The target is a ferroxidase from green algae (Chlorophyta), or possibly one domain of it. The binding site lies across several strands and their neighbouring loops, and mixes nonpolar side chains with polar and charged ones.

Target sequence: MESVSEKMEAYVEENDVEGGDVEYSQGVLTVRLGPKGTFVVNKQTPNRQIWLSSPVSGPFRFDFASGRWVYHRDGRDLVRQLEEEVGGLVGAPLRLD

Starting minibinder, 63 residues: SEEEEEKEEKIFKLLFEILKELKKSGKLTPNSVSELMEFLNKNVKSQKILDKMFDIMEKLMEQ

In silico complex, binder last:
Amino acid sequence: MESVSEKMEAYVEENDVEGGDVEYSQGVLTVRLGPKGTFVVNKQTPNRQIWLSSPVSGPFRFDFASGRWVYHRDGRDLVRQLEEEVGGLVGAPLRLD
Amino acid sequence: SEEEEEKEEKIFKLLFEILKELKKSGKLTPNSVSELMEFLNKNVKSQKILDKMFDIMEKLMEQ
């Protein structure tokens, strides 16, 4: 989560995202992209889950499995989904790994 | 307390119905859900309430 927060903050700064702001506090990562929307990523350590609220695709709960955060319904990867959705909204490649 | 739990359950049933009506009217969208969760994370201190609200929204957006 801290690595994702740092990379996301650099990305928003590098691309001069209008209304862009990245905040990480108490296990909650908030990525504001101004009029494009706000992502909220909440780490739920006791359950070994990460909750995503995406302005593109809605809410997801990701479970930790085999070193990855995966969604139980289709196996999508949290990091990949963030790269695709944030990158798509901003219009620039995002890499979080 | 059992009394607080009963009040919470009644509140969540009402919230579920309100959110369901918002979905029917097209106002419960991925963007509005994300903004609501940001608001709740900043203003609600009870993790139990936050967990339940997320559960409700996840179920409604599934449909």

The binder met this site with its second and third helices. Each step made substitutions in the baseline, the best design up to that point. All structures and binding effects here were computed, and none was measured experimentally.

## Step 1: P30L/Q47T/F54I

P30L/Q47T/F54I was predicted to bind worse than the starting design. The binder's Pro30 had rested against the target's Pro55–Gly58 stretch, Gln47 had hydrogen-bonded to target Gln44, and Phe54 had lain against target Trp51, Pro59, Phe60 and Arg61. The variant could not be placed reliably, leaving the cause unresolved.

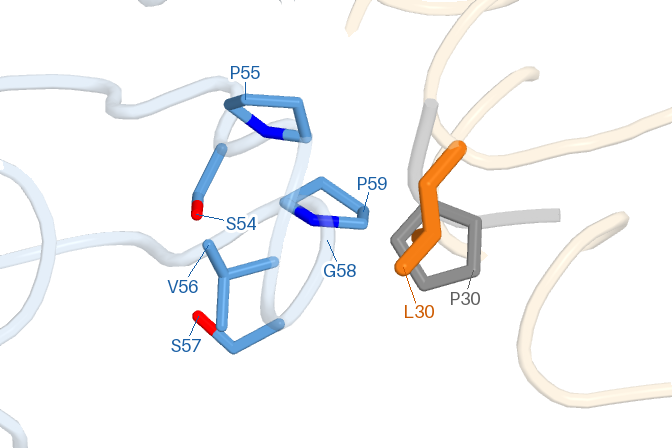
P30L near target Pro55–Gly58, with the old side chain gray, the new one orange and target residues blue. Each close-up shows one of several predicted models, with close polar atoms joined by dashes; the text goes by what most predictions agree on, which may be fewer bonds.

## Step 2: P30F/E38M/F54E

P30F/E38M/F54E scored below the baseline, with no dependable binding geometry. Methionine could not keep Glu38's salt bridge to target Arg32, and glutamate put a charge where Phe54 had covered largely nonpolar surface. Either might have hurt, as might the bulkier ring at 30.

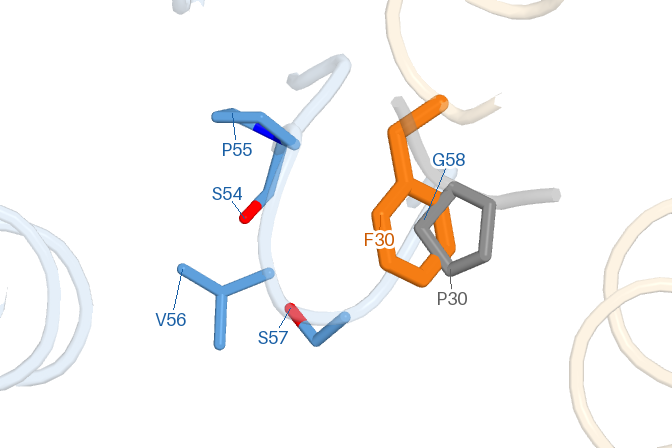
P30F beside target Ser54–Gly58.

## Step 3: V33M/S34H

Predicted affinity was lower with V33M/S34H. On the binder's second helix, Val33 had touched target Pro59, while Ser34 had hydrogen-bonded to the backbone of target Thr38 and Ser53. Larger side chains may have crowded this close approach, though the modelled complex was too uncertain to tell.

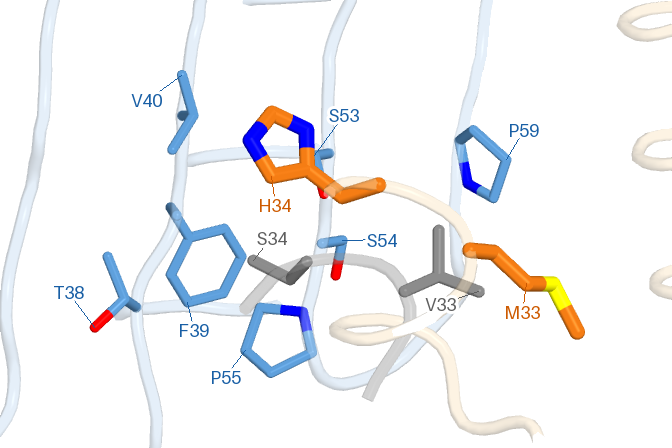
V33M and S34H near target Thr38, Ser53 and Pro59.

## Step 4: F54A

F54A alone was predicted to weaken binding, and no convincing arrangement emerged. A methyl group could hardly span the surface from target Trp51 to Pro59 as the ring had, suggesting that binder Phe54 was an anchor.

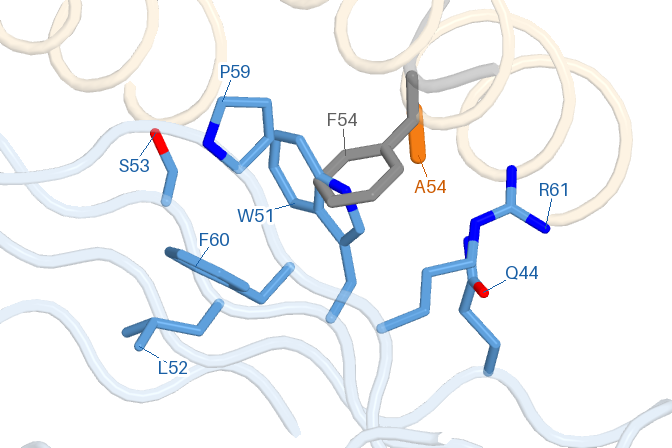
F54A opposite target Trp51, Pro59, Phe60 and Arg61.

## Step 5: Q47R

Q47R scored about level with the baseline and was not kept. Arginine preserved the hydrogen bond to target Gln44 and reached target Pro46, while binder Val33 lost touch with target Pro59.

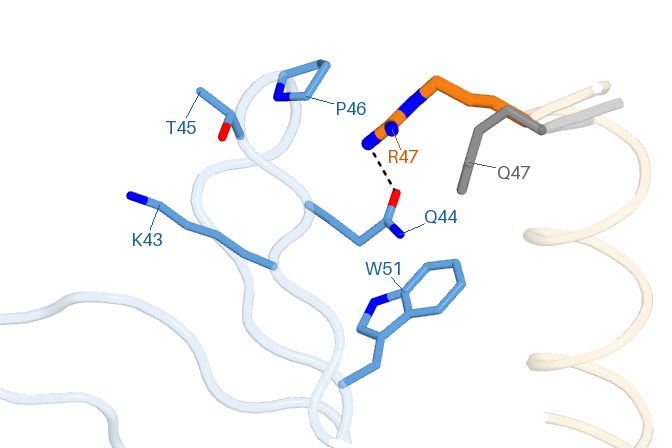
Q47R beside target Gln44 and Pro46.

## Step 6: E38P/F54V/E62F

The modelled interaction got weaker with E38P/F54V/E62F, and the binder's placement was unreliable. The substitutions removed the acids paired with target Arg32 and Arg73, shrank the ring at 54 and put proline inside a helix. Any of these could have contributed.

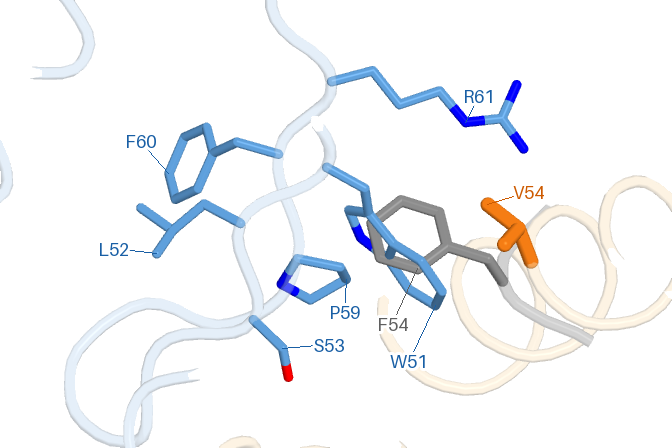
F54V facing target Trp51 and Pro59–Arg61.

## Step 7: M37H/N41V

M37H/N41V was predicted to bind far better and became the baseline. The binder's Met37 had contacted only target Ser53. Histidine nestled against target Val40, Trp51, Leu52 and Ser53, and hydrogen-bonded to Asn42 and Ser53. A flat ring bearing polar nitrogens seems well suited to this partly greasy, partly polar spot.

One helical turn along, Asn41 had only grazed the target, whereas valine settled against target Val28 and Asn42. Binder Asn31 also gained a hydrogen bond to the backbone of target Thr38. Since the substitutions arrived together, their shares of the gain are unknown.

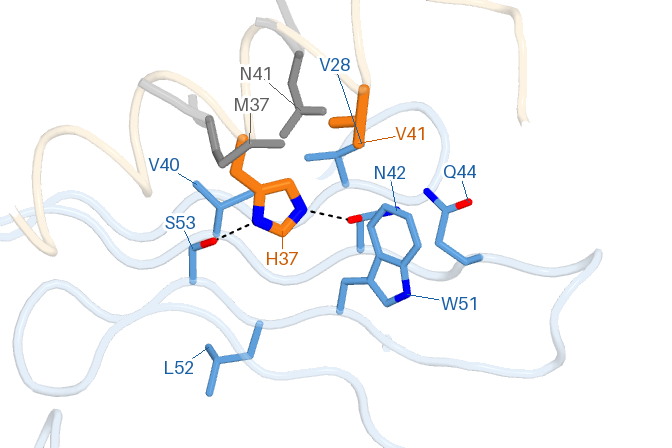
M37H and N41V among target Val28, Val40, Asn42, Trp51 and Ser53.

## Step 8: P30V/N31I/E38Q

P30V/N31I/E38Q scored below the new baseline. Val30 still met target Pro55, but Ile31 made no lasting contact, giving up asparagine's hold on target Thr38 and Pro55. Gln38 traded the salt bridge with target Arg32 for a hydrogen bond and left target Thr30. The lost polar contacts may explain the decline.

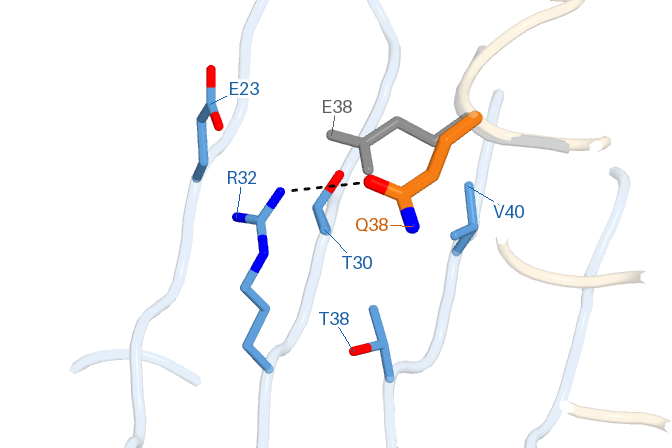
E38Q near target Thr30, Arg32 and Val40.

## Step 9: F54W/M57Q

F54W/M57Q was predicted to bind worse. Tryptophan kept the binder's contacts with target Trp51, Pro59 and Arg61 and added Leu52 and Phe60. Position 57 only brushed target Pro59, before and after, while binder Val33 drew away from it. These contacts do not readily explain the decline.

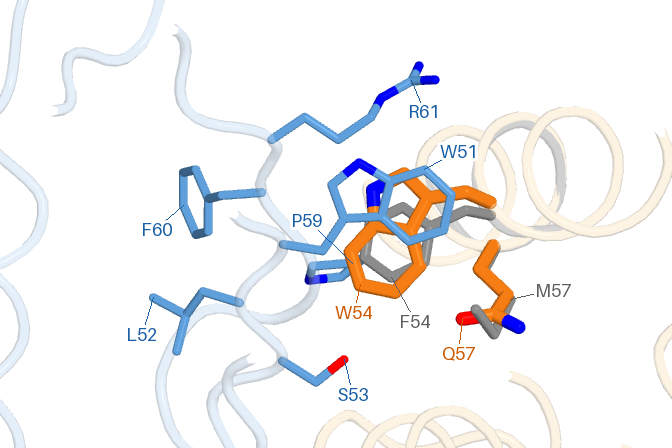
F54W and M57Q near target Trp51, Leu52 and Pro59–Arg61.

## Step 10: Q47F

Predicted affinity was higher with Q47F, which was carried forward. Glutamine had touched target Pro46 and hydrogen-bonded to Gln44. Phenylalanine gave up that bond but lay against target Gln44, Pro46, Asn47 and Trp51. Given that arginine had made little difference earlier, this patch seems to favor a broad nonpolar face over a polar tip. Binder Asp51 also gained a salt bridge and a backbone hydrogen bond with target Arg61.

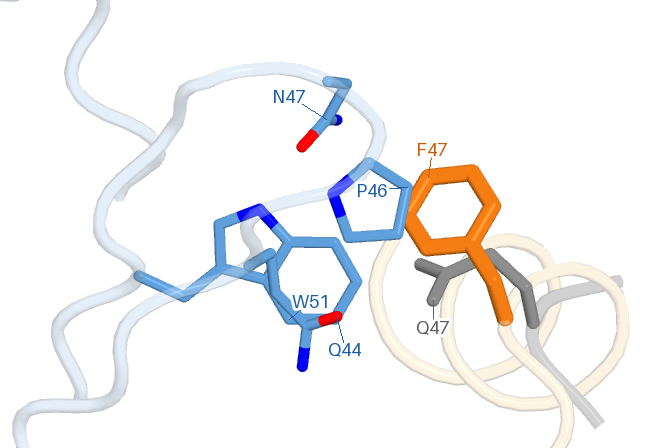
Q47F beside target Gln44, Pro46, Asn47 and Trp51.

## Step 11: E58R

E58R was predicted to weaken binding. The binder's Glu58 had leaned against target Pro59 and Arg61, forming a salt bridge with the latter. Arginine kept the surface contact and extended it to Phe60, but placed a positive charge beside Arg61, making repulsion the likely cause.

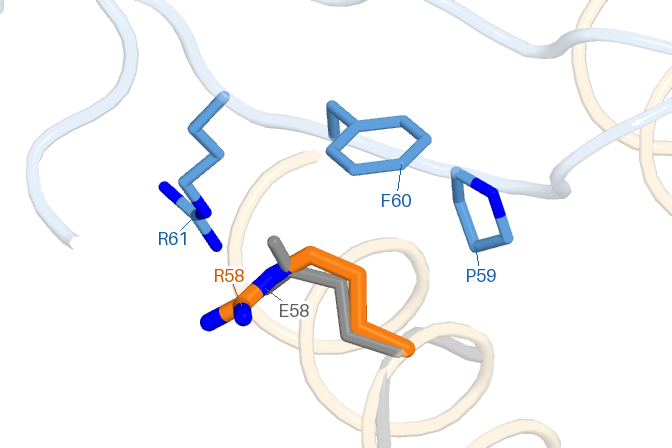
E58R next to target Pro59, Phe60 and Arg61.

## Step 12: D51T

D51T left predicted affinity essentially unchanged, so the baseline stood. Threonine lost both of Asp51's bonds with target Arg61 and only skimmed the surface. Binder Asp55 picked up a salt bridge to that arginine, perhaps compensating.

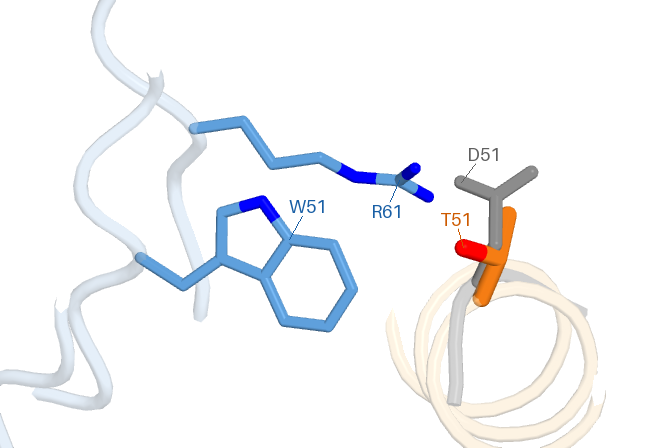
D51T near target Trp51 and Arg61.

## Step 13: S34A/E38L/E58I

With S34A/E38L/E58I, the modelled interaction got stronger, and all three substitutions entered the baseline. Ala34 stayed against target Ser53 without serine's hydrogen bonds. Leu38 made only glancing contacts, losing the salt bridge to target Arg32 but also an unfavorable closeness to target Glu23. Binder Glu35 took over the pairing with Arg32 and hydrogen-bonded to target Thr38.

Ile58 kept the contacts with target Pro59 and Arg61 without a salt bridge. A negative charge was thus apparently dispensable there, although no single substitution can be credited with the gain.

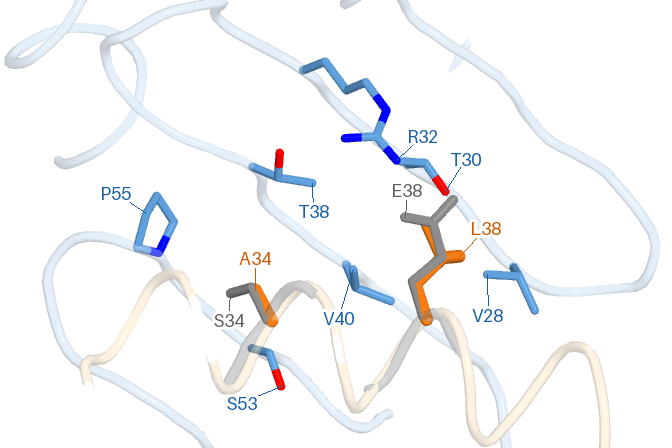
S34A and E38L near target Thr30, Arg32, Thr38, Val40 and Ser53.

## Step 14: N31A

N31A scored below the baseline. Alanine could not reproduce asparagine's hydrogen bond to the backbone of target Thr38 and scarcely reached target Pro55. Isoleucine had lost the same contacts in step 8, so the amide probably mattered.

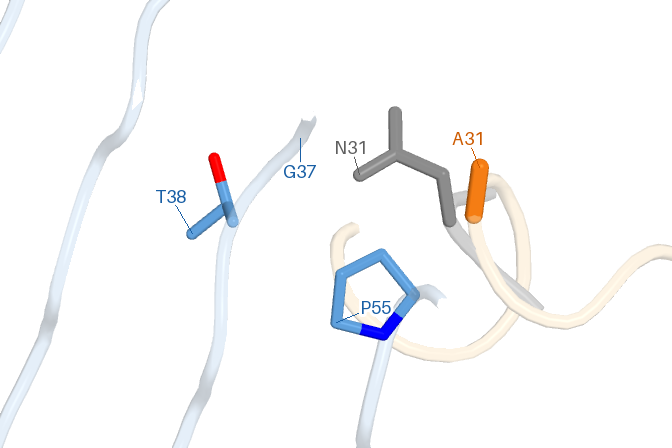
N31A near target Gly37, Thr38 and Pro55.

## Step 15: P30Q/V33L/L50V

Predicted affinity was far lower for P30Q/V33L/L50V. Gln30 added target Ser57 to proline's contacts with Pro55 and Gly58, Leu33 met target Pro59 more loosely than valine had, and Val50 still touched target Trp51. These modest shifts do not account for so large a drop.

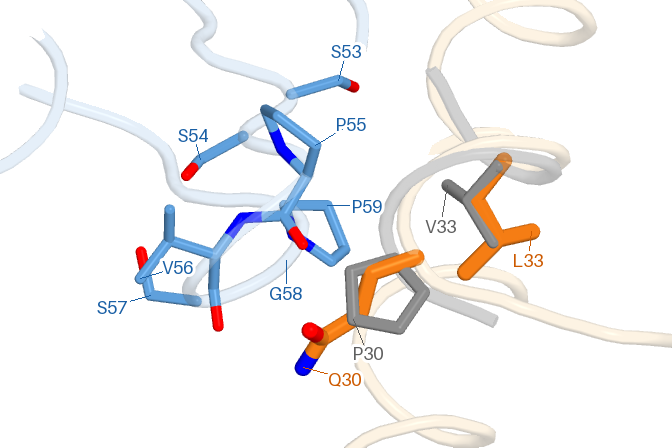
P30Q and V33L along target Ser53–Pro59.

## Step 16: P30M/D55I/E62L

P30M/D55I/E62L was predicted to bind far worse. Met30 also reached target Ser57, and Ile55 pressed against target Arg61, which aspartate had hardly met. Leu62, however, lost the salt bridge to target Arg73 and found no replacement, while binder Phe54 slipped off target Phe60. Losing the charge pair or the rigid proline could have been costly.

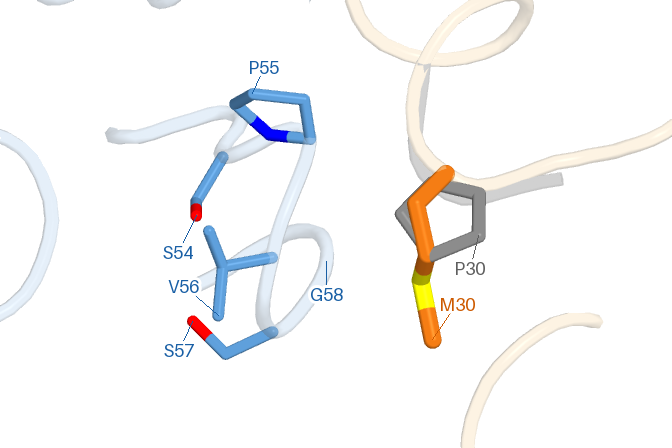
P30M beside target Pro55, Ser57 and Gly58.

## Step 17: L38Y

L38Y made no clear difference to predicted binding and was not adopted. Where leucine had sat loosely, tyrosine contacted target Thr30 and hydrogen-bonded to Glu23, which also gained a salt bridge from binder Lys42. The position appeared tolerant, with extra contacts bringing no evident benefit.

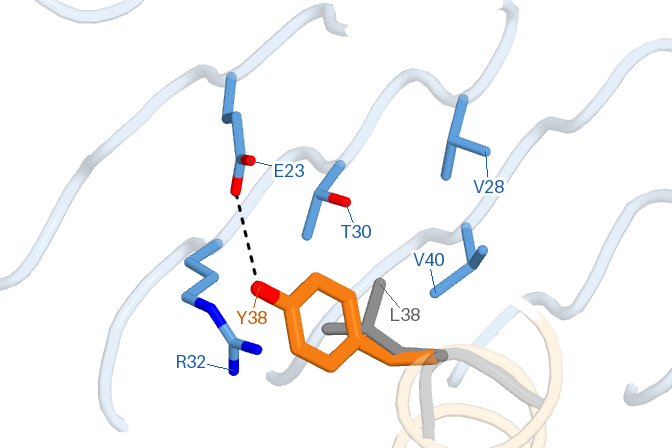
L38Y near target Glu23, Thr30 and Arg32.

## Step 18: P30V/H37V/F47T

P30V/H37V/F47T scored far below the baseline. Val30 matched proline's contacts, but Val37 lost histidine's hydrogen bonds and touched only target Ser53, and Thr47 merely grazed target Pro46 and Asn47. Binder Asn31 also let go of the target. Removing both rings from around target Trp51 plausibly drove the loss.

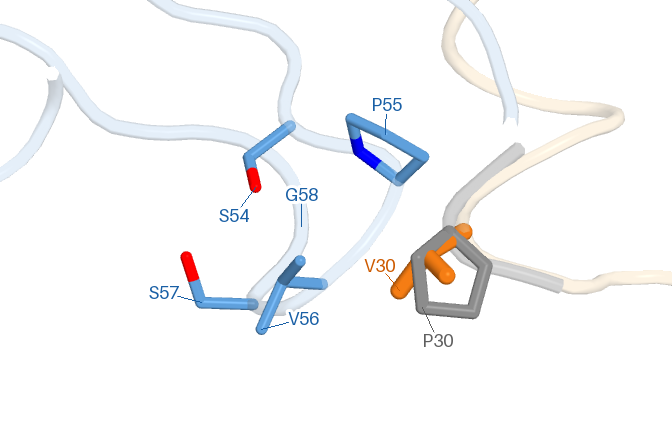
P30V beside target Pro55 and Gly58.

## What the target wants

The best design came from step 13 and carried S34A/M37H/E38L/N41V/Q47F/E58I. It was predicted to bind far better than the start, with a confidently modelled interface.

Final sequence: SEEEEEKEEKIFKLLFEILKELKKSGKLTPNSVAELHLFLVKNVKSFKILDKMFDIMIKLMEQ

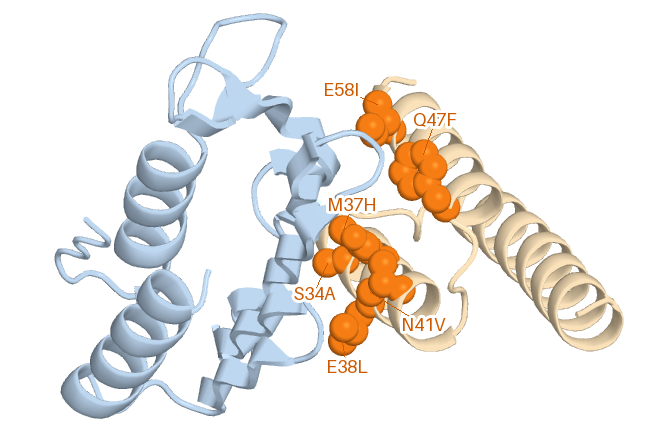
The final complex, with the target pale blue, the binder pale orange and side chains that differ from the start as orange spheres.

The predictions favor binder rings gathered around target Trp51: phenylalanine at 47 and 54, and at 37 a histidine that also hydrogen-bonds to target Asn42 and Ser53. Val41, introduced alongside that histidine, covers target Val28. Nearby, the binder does best with Asn31 reaching the backbone of target Thr38, and with compact residues at 30, 33 and 34. Every variant replacing Pro30 scored lower, though each had other substitutions too.

Around this core, the favored design pairs binder Glu35, Asp51 and Glu62 with target Arg32, Arg61 and Arg73, respectively. Some salt bridges look negotiable: position 51 accepted threonine, 38 took leucine or tyrosine, and 58 took isoleucine. The predictions argue against shrinking the rings, removing Asn31's amide or placing a positive charge at 58 beside target Arg61.